Tuning a minibinder against a family 1 glycosyl transferase

The target is a family 1 glycosyl transferase from Pseudomonadota, possibly just one domain of it.

Target sequence: MKTVTIKIEAMKDFSADVMSALNAAAAGERSTGDDVISFPSWEVMHKTLSPNRMGILLSMAGFGEMTIRDIAARVGRDIKGVHTDVTALLNNGLLEKGTRGTLFPYDAIHFDFTIRAAA

Starting binder, 72 residues: MNEIIEKLLERLEELIKKPKNKHIKKYVYSMAIWAEAYDEFSEEDQEELIKLAKKGIPMIEELIKKEKKEER

Predicted starting complex, target first:
């Protein structure tokens, strides 16, 4: 079971995490654990992972590589709109490009964040 | 958009194409997401992201350079 974790972070936590990862890469260390994608806010996350884009990911899970035309047919959408959404998902690392098409390489997306009440 | 943040995005796009750097792949994607949201941040957070970019760009460039040498 391969899982990607989505989280929302404060700027200082993100900065520390990034510097730690860059230092580890420079030292030749290998990361372990689940893949993580970080967003600065609920608004950015929701804009990036719109309902249409989530629908694409769900349609692709478990079906291997798919072309844009295959995806568009499955989700019942126009090819231009699907191409735009797939490109965005490739750019944020949720999709991977293969030789014959595009792959969603995860079995699950785990959302790991807390929305806190104002003080 | 800030010029330093645009340079960060350019370097991130190059780094993600390198096979050996997939160990930090998700952090590269996250940095791109945060950099693209730059204009939406407070002035304080914009300054912090610029500071991160100034520190991170040289490190990213060294990782890219290391990959080019090994490809030859």
């Amino acid at each position: 079971m391969k899982t990607v974790t989505i989280k929302i972070e404060a700027m200082k936590d993100f900065s520390a995490d990034v510097m730690s990862a860059l230092n580890a890469a420079a030292a030749g260390e290998r990361s372990t654990g689940d893949d993580v994608i970080s967003f600065p806010s609920w608004e950015v996350m929701h804009k990036t992972l719109s309902p249409n884009r989530m629908g694409i990911l769900l349609s692709m899970a478990g079906f291997g590589e798919m072309t844009i035309r295959d995806i568009a047919a499955r989700v019942g959408r126009d090819i231009k709109g699907v191409h735009t959404d797939v490109t965005a998902l490739l750019n944020n690392g949720l999709l991977e490009k293969g030789t014959r098409g595009t792959l969603f390489p995860y079995d699950a997306i785990h959302f790991d964040f807390t929305i806190r009440a104002a003080a | 958009m800030n010029e330093i943040i645009e340079k960060l995005l350019e370097r991130l796009e190059e780094l993600i194409k390198k096979p050996k750097n997939k160990h930090i792949k998700k952090y590269v994607y996250s940095m791109a997401i945060w950099a693209e949201a730059y204009d939406e941040f407070s002035e304080e957070d914009q300054e912090e992201l610029i500071k991160l970019a100034k520190k991170g760009i040289p490190m990213i460039e060294e990782l890219i350079k290391k990959e080019k040498k090994e490809e030859r």

The site spans a target helix running from M11 to A26, the strand from V36 to F39, and the region around N92. The binder meets it with its second and third helices. All structures and binding effects here come from computation, and none from the laboratory.

Each variant adds mutations to the template, meaning the best binder so far. Mutated positions are always the binder's, and the residues they touch are the target's.

Variant 1. Q: K22 has no stable contact, and H23 rests on R30. Would K to Q at position 22 and H to K at 23 strengthen the predicted grip?

A: Yes, it strengthens, and this becomes the template. Q22 grazes D35 and E96, while K23 hydrogen-bonds to the T32 backbone. Lysine's reach may suit that loop, though either mutation could be responsible.

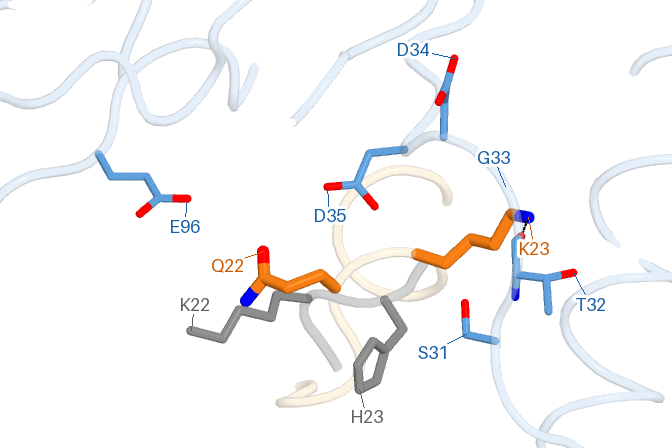
K to Q at 22 and H to K at 23 near target T32, D35 and E96, with old side chains gray, new ones orange and target residues blue. Dashes in these pictures mark polar contacts in a single prediction; the description keeps to bonds found in a majority of the models.

Variant 2. Q: I24, L52 and M59 lie along the target helix, together covering F14 to A25. Do I to T at position 24, L to F at 52 and M to Q at 59 weaken or strengthen modelled binding?

A: They weaken it greatly. T24 loses its contacts, F52 keeps the same partners, and Q59 leaves M19 while hydrogen-bonding to N23. Lost nonpolar cover is a likely cause.

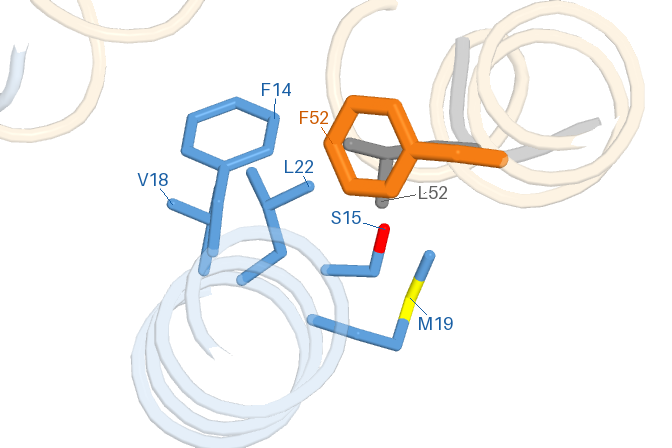
L to F at 52 beside target F14, S15, V18 and M19.

Variant 3. Q: K26 touches D35, I37 and Y106 and bonds with G93 and E96. E40 grazes V44 and K47, and K55 lies on M19. Are K to L at position 26, E to Q at 40 and K to R at 55 a predicted upgrade?

A: Yes, and all are carried forward. L26 sits against D35, V36 and I37, Q40 stays marginal, and R55 keeps M19. Binder I16 and K17 now reach the N91 to G93 stretch. The nonpolar strand residues may prefer leucine to a charge.

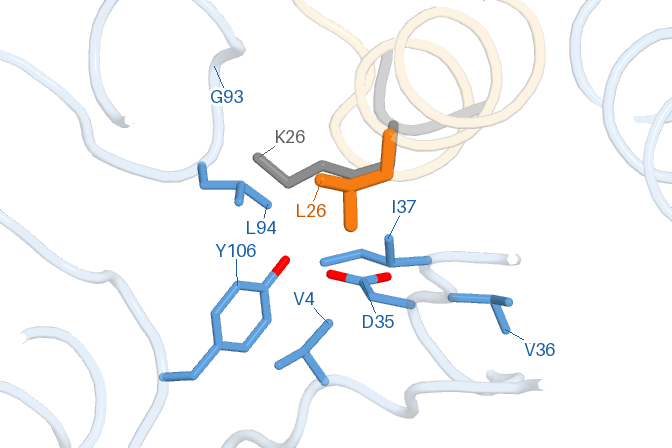
K to L at 26 beside target D35, V36 and I37.

Variant 4. Q: W34 contacts E9, A10, M11, F14, F39 and P40 and hydrogen-bonds to S38, while R55 lies on M19. Which way does computed binding move with W to L at position 34 and R to I at 55?

A: Sharply downward. I55 still meets M19, but L34 gives up E9, A10 and the S38 bonds. Leucine probably cannot replace tryptophan's broad ring and its hydrogen-bonding NH.

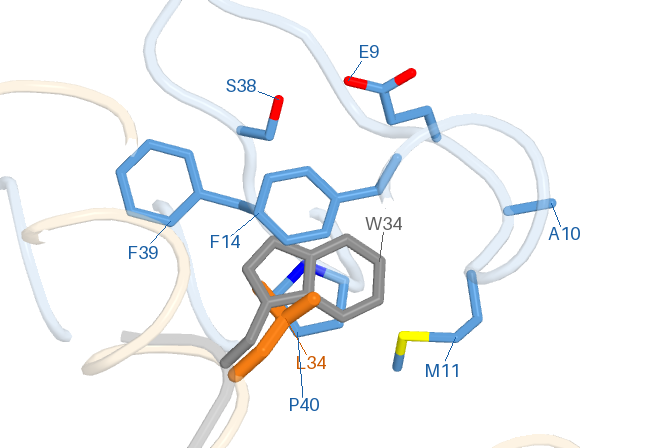
W to L at 34 among target M11, F14, S38 and F39.

Variant 5. Q: I24 covers A21, L22 and A25, and K66 brushes A26. Would I to H at position 24 and K to R at 66 tighten the modelled grip?

A: No, it weakens. R66 bonds to the backbone of A25 and A26, but H24 retains only A25. A polar ring seems a poor match for this nonpolar patch.

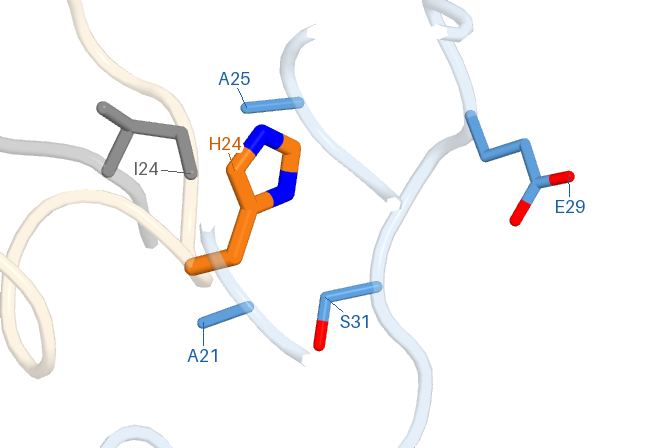
I to H at 24 near target A21 and A25.

Variant 6. Q: Y27 touches F14, D17, V18, A21 and V36, and L63 touches A25. Do Y to F at position 27 and L to H at 63 loosen or tighten the predicted hold?

A: Neither, it is essentially unchanged, and the template stays. F27 keeps D17, V18 and A21, while H63 only skims A25. The tyrosine hydroxyl appears dispensable.

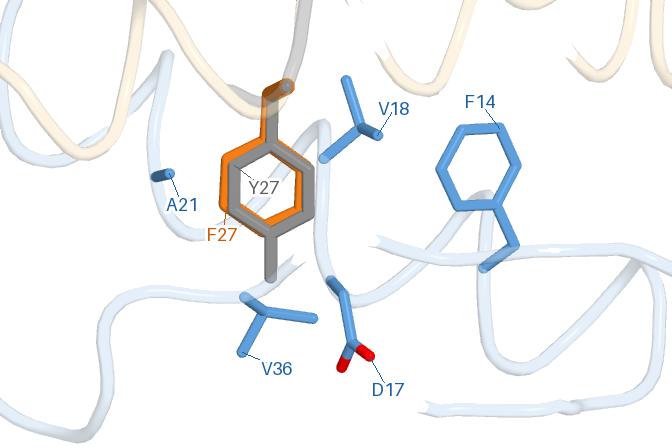
Y to F at 27 beside target D17, V18 and A21.

Variant 7. Q: K23 bonds to the G33 and D34 backbone and pairs with D35, K25 pairs with E96, and G56 is barely in reach of L22. Are K to D at position 23, K to N at 25 and G to L at 56 an expected upgrade?

A: No, a large downgrade. D23 detaches, N25 moves to A21, and L56 meets V18 and L22. Losing the salt bridges and placing an acid near an acidic loop probably hurts, and the added bulk at 56 may too.

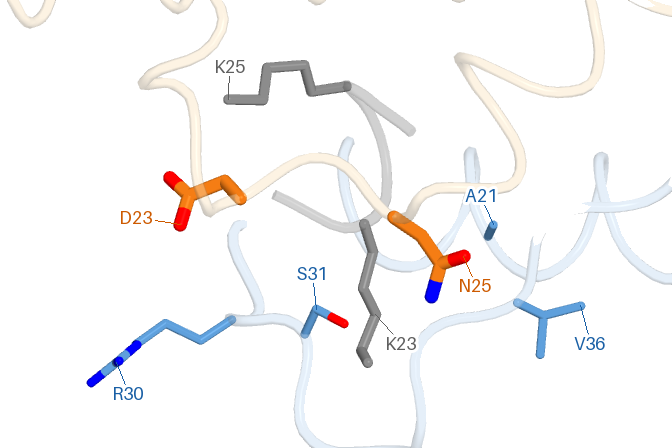
K to D at 23 and K to N at 25 near target A21, R30 and S31.

Variant 8. Q: M31 rests on F14 and V18, and F41 on M11 and P40. Where does predicted binding go with M to Q at position 31 and F to L at 41?

A: Steeply downward. Q31 keeps the same neighbors, and L41 loses M11. Burying an amide against nonpolar side chains is probably costly, though the smaller residue at 41 may contribute.

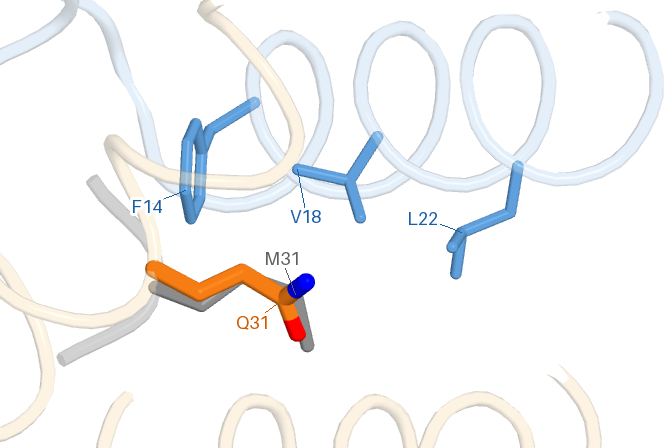
M to Q at 31 beside target F14 and V18.

Variant 9. Q: K23 holds the loop from S31 to D35, and D45 touches M11. Would K to R at position 23 and D to E at 45 strengthen computed binding?

A: No, it stays roughly where it was, and neither is kept. R23 touches S31 and bonds to the T32 backbone, and E45 stays on M11. Both preserve charge, which may explain the tolerance.

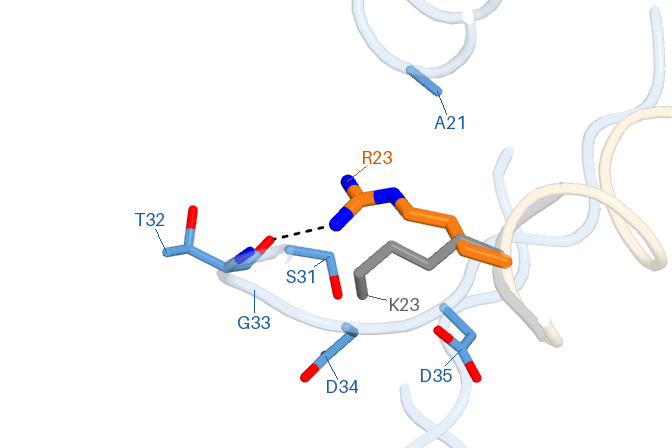
K to R at 23 beside target S31, T32 and D35.

Variant 10. Q: I16 leans on N92, and I60 on L22. Do I to V at position 16 and I to E at 60 weaken or strengthen the modelled grip?

A: They weaken it. V16 only grazes N91, and E60 remains on L22. A charge against that leucine is a plausible cost, as is valine's shorter reach.

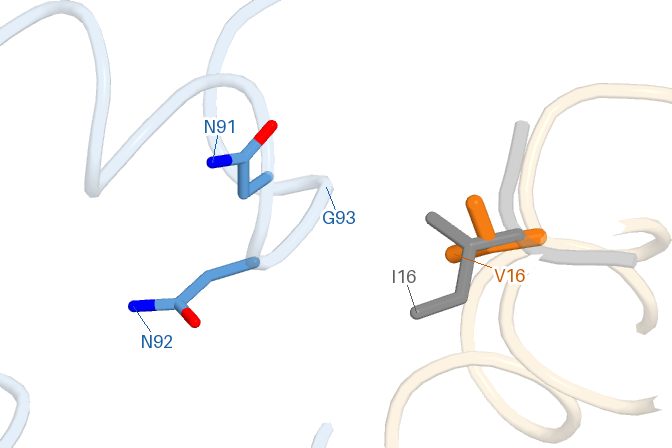
I to V at 16 near target N91 and N92.

Variant 11. Q: K23 engages S31 to D35, and L26 covers D35, V36 and I37. Are K to R at position 23 and L to N at 26 a predicted upgrade?

A: No, a downgrade. R23 shifts to A21, while N26 keeps only I37 and hydrogen-bonds to Y106. Since variant 9 tolerates arginine, the polar residue at 26 is the likelier cause.

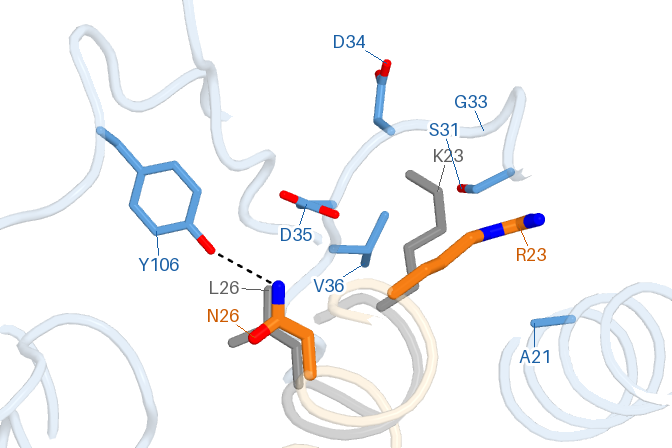
K to R at 23 and L to N at 26 near target A21, V36 and Y106.

Variant 12. Q: I24 covers A21, L22 and A25, L26 lies on D35 to I37, and I60 meets L22. Which way does expected binding move with I to V at position 24, L to K at 26 and I to M at 60?

A: Downward. V24 keeps only L22, which M60 also touches. K26 regains bonds to G93, E96 and Y106, but these apparently fail to offset the lost nonpolar packing.

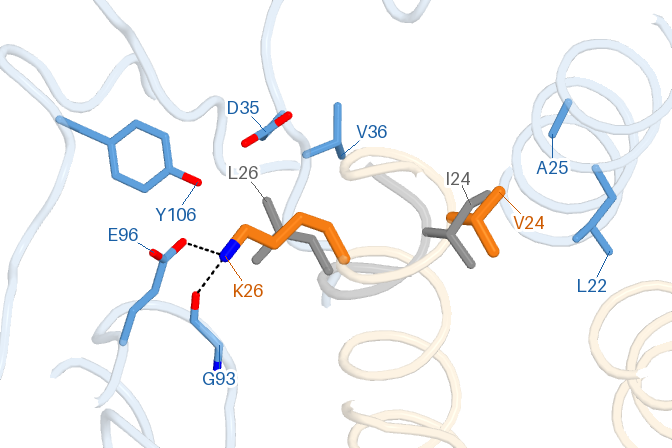
I to V at 24 and L to K at 26 near target L22, G93, E96 and Y106.

Variant 13. Q: I33 sits on F39, and E48 touches M11 and hydrogen-bonds to S15. Would I to V at position 33 and E to L at 48 strengthen the predicted grip?

A: Yes, and this is the new template. V33 keeps F39, while L48 keeps M11 and drops S15. No new contact explains the gain, though leucine may be a better neighbor for methionine than an acid is.

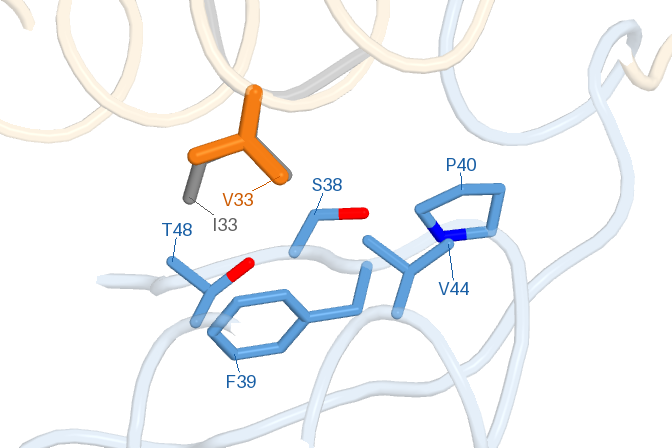
I to V at 33 beside target F39.

Variant 14. Q: W34 spans E9 to F14 and S38 to P40, Q40 skims S41 and V44, and M59 covers M19, L22 and N23. Do W to T at position 34, Q to N at 40 and M to Q at 59 help or harm modelled binding?

A: They harm it badly. T34 retains only M11, F14 and P40, N40 makes no lasting contact, and Q59 just bonds to N23. As in variants 2 and 4, losing the methionine or tryptophan is the probable trouble.

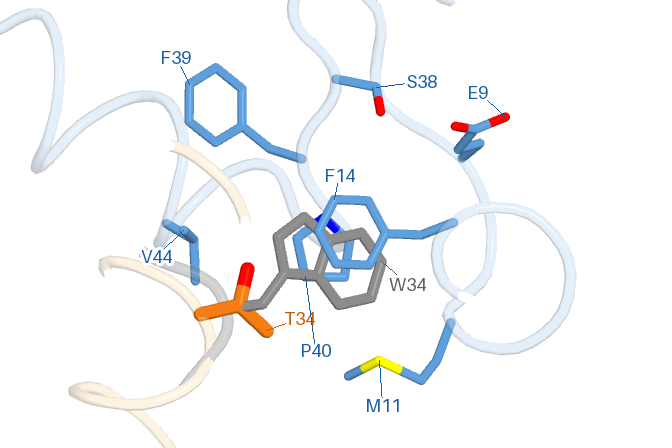
W to T at 34 among target M11, F14 and P40.

Variant 15. Q: L26 lies on V36 and I37, and R55 on M19. Are L to K at position 26 and R to K at 55 a computed upgrade?

A: No, a downgrade. K55 keeps M19, and K26 gains bonds to D35, G93 and Y106. Yet binder I16 and K17 lose the N91 to G93 stretch, as in variant 12, so lysine at 26 may alter how the binder sits.

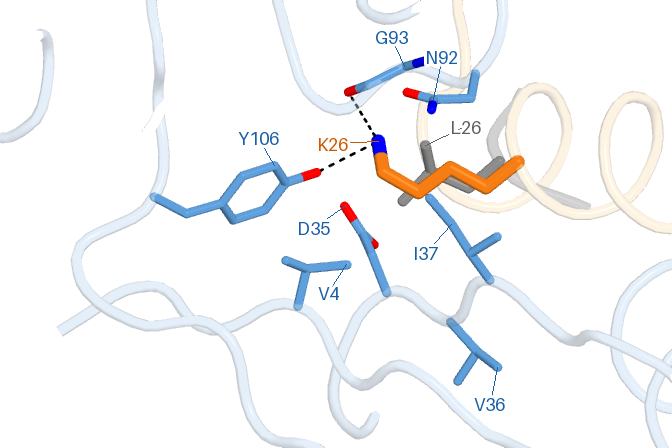
L to K at 26 among target D35, I37, G93 and Y106.

Variant 16. Q: I16 touches N92, S30 meets F14 and bonds to the S38 backbone, and Q40 skims S41 and V44. Where does predicted binding go with I to L at position 16, S to N at 30 and Q to R at 40?

A: Nowhere; it stays about flat, so the template stands. N30 adds a bond to the V36 backbone, L16 loosens, and R40 touches V44 but nears the like-charged K47. Gains and losses may cancel.

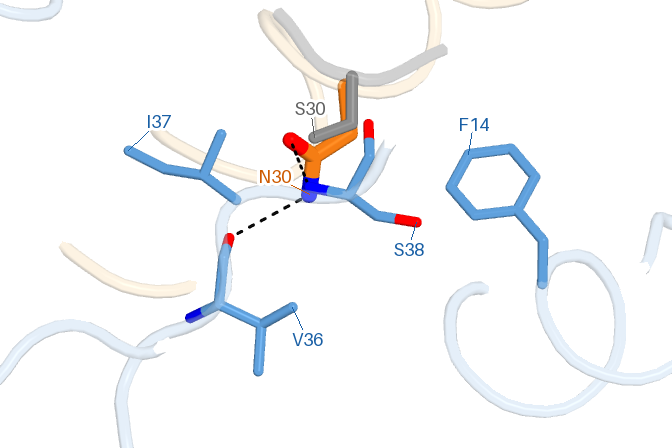
S to N at 30 beside target F14, V36 and S38.

Variant 17. Q: K25 pairs with E96, and M59 covers M19, L22 and N23. Would K to S at position 25 and M to V at 59 strengthen the modelled grip?

A: No, it weakens greatly. S25 bonds to the G33 and D34 backbone instead, and V59 reaches only L22. The lost salt bridge and the shorter side chain at 59 could both matter.

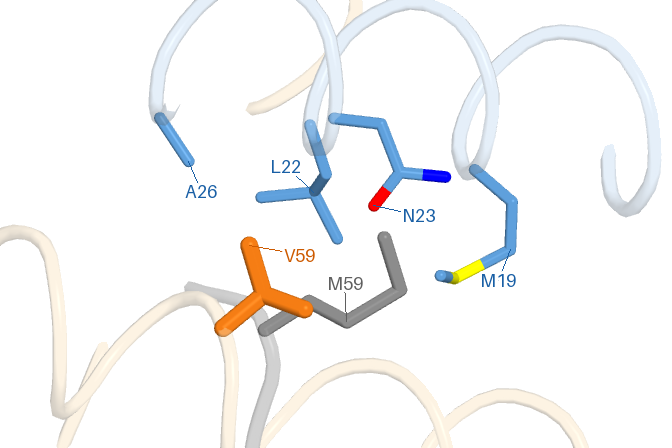
M to V at 59 near target M19, L22 and N23.

The best design is variant 13, which also carries the mutations of variants 1 and 3. It is predicted to bind far better than the start, with a confidently modelled interface.

Final binder: MNEIIEKLLERLEELIKKPKNQKIKLYVYSMAVWAEAYDQFSEEDQELLIKLAKRGIPMIEELIKKEKKEER

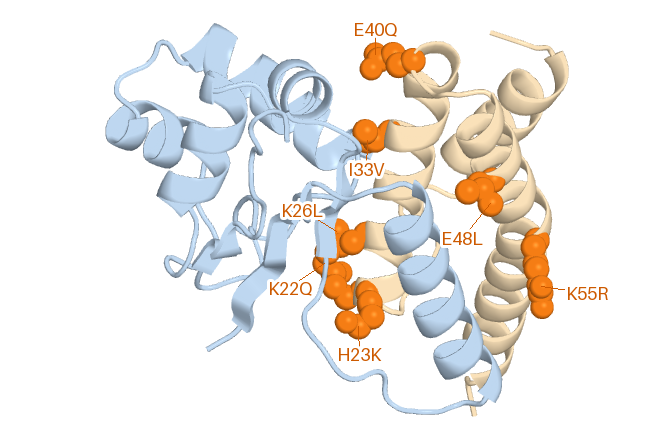
The final complex, with the target pale blue, the binder pale orange and the changed side chains as orange spheres.

What does this target want? Mutations always come in groups here, so each preference is an inference. The predictions favor tryptophan at binder position 34, bridging the target's helix and strand, and leucine at 26 against target V36 and I37. Along the target helix they favor nonpolar binder residues: I24, M31, L48, L52, M59 and I60, with F41 nearby. They also favor a positive charge at binder position 23 for the acidic loop, lysine at 25 for target E96, and an aromatic ring at 27.

The predictions argue against shrinking binder W34 or M59, putting polar groups at 24, 26 or 31, and placing an acid at 23. On this surface, extra hydrogen bonds do not appear to repay lost nonpolar packing.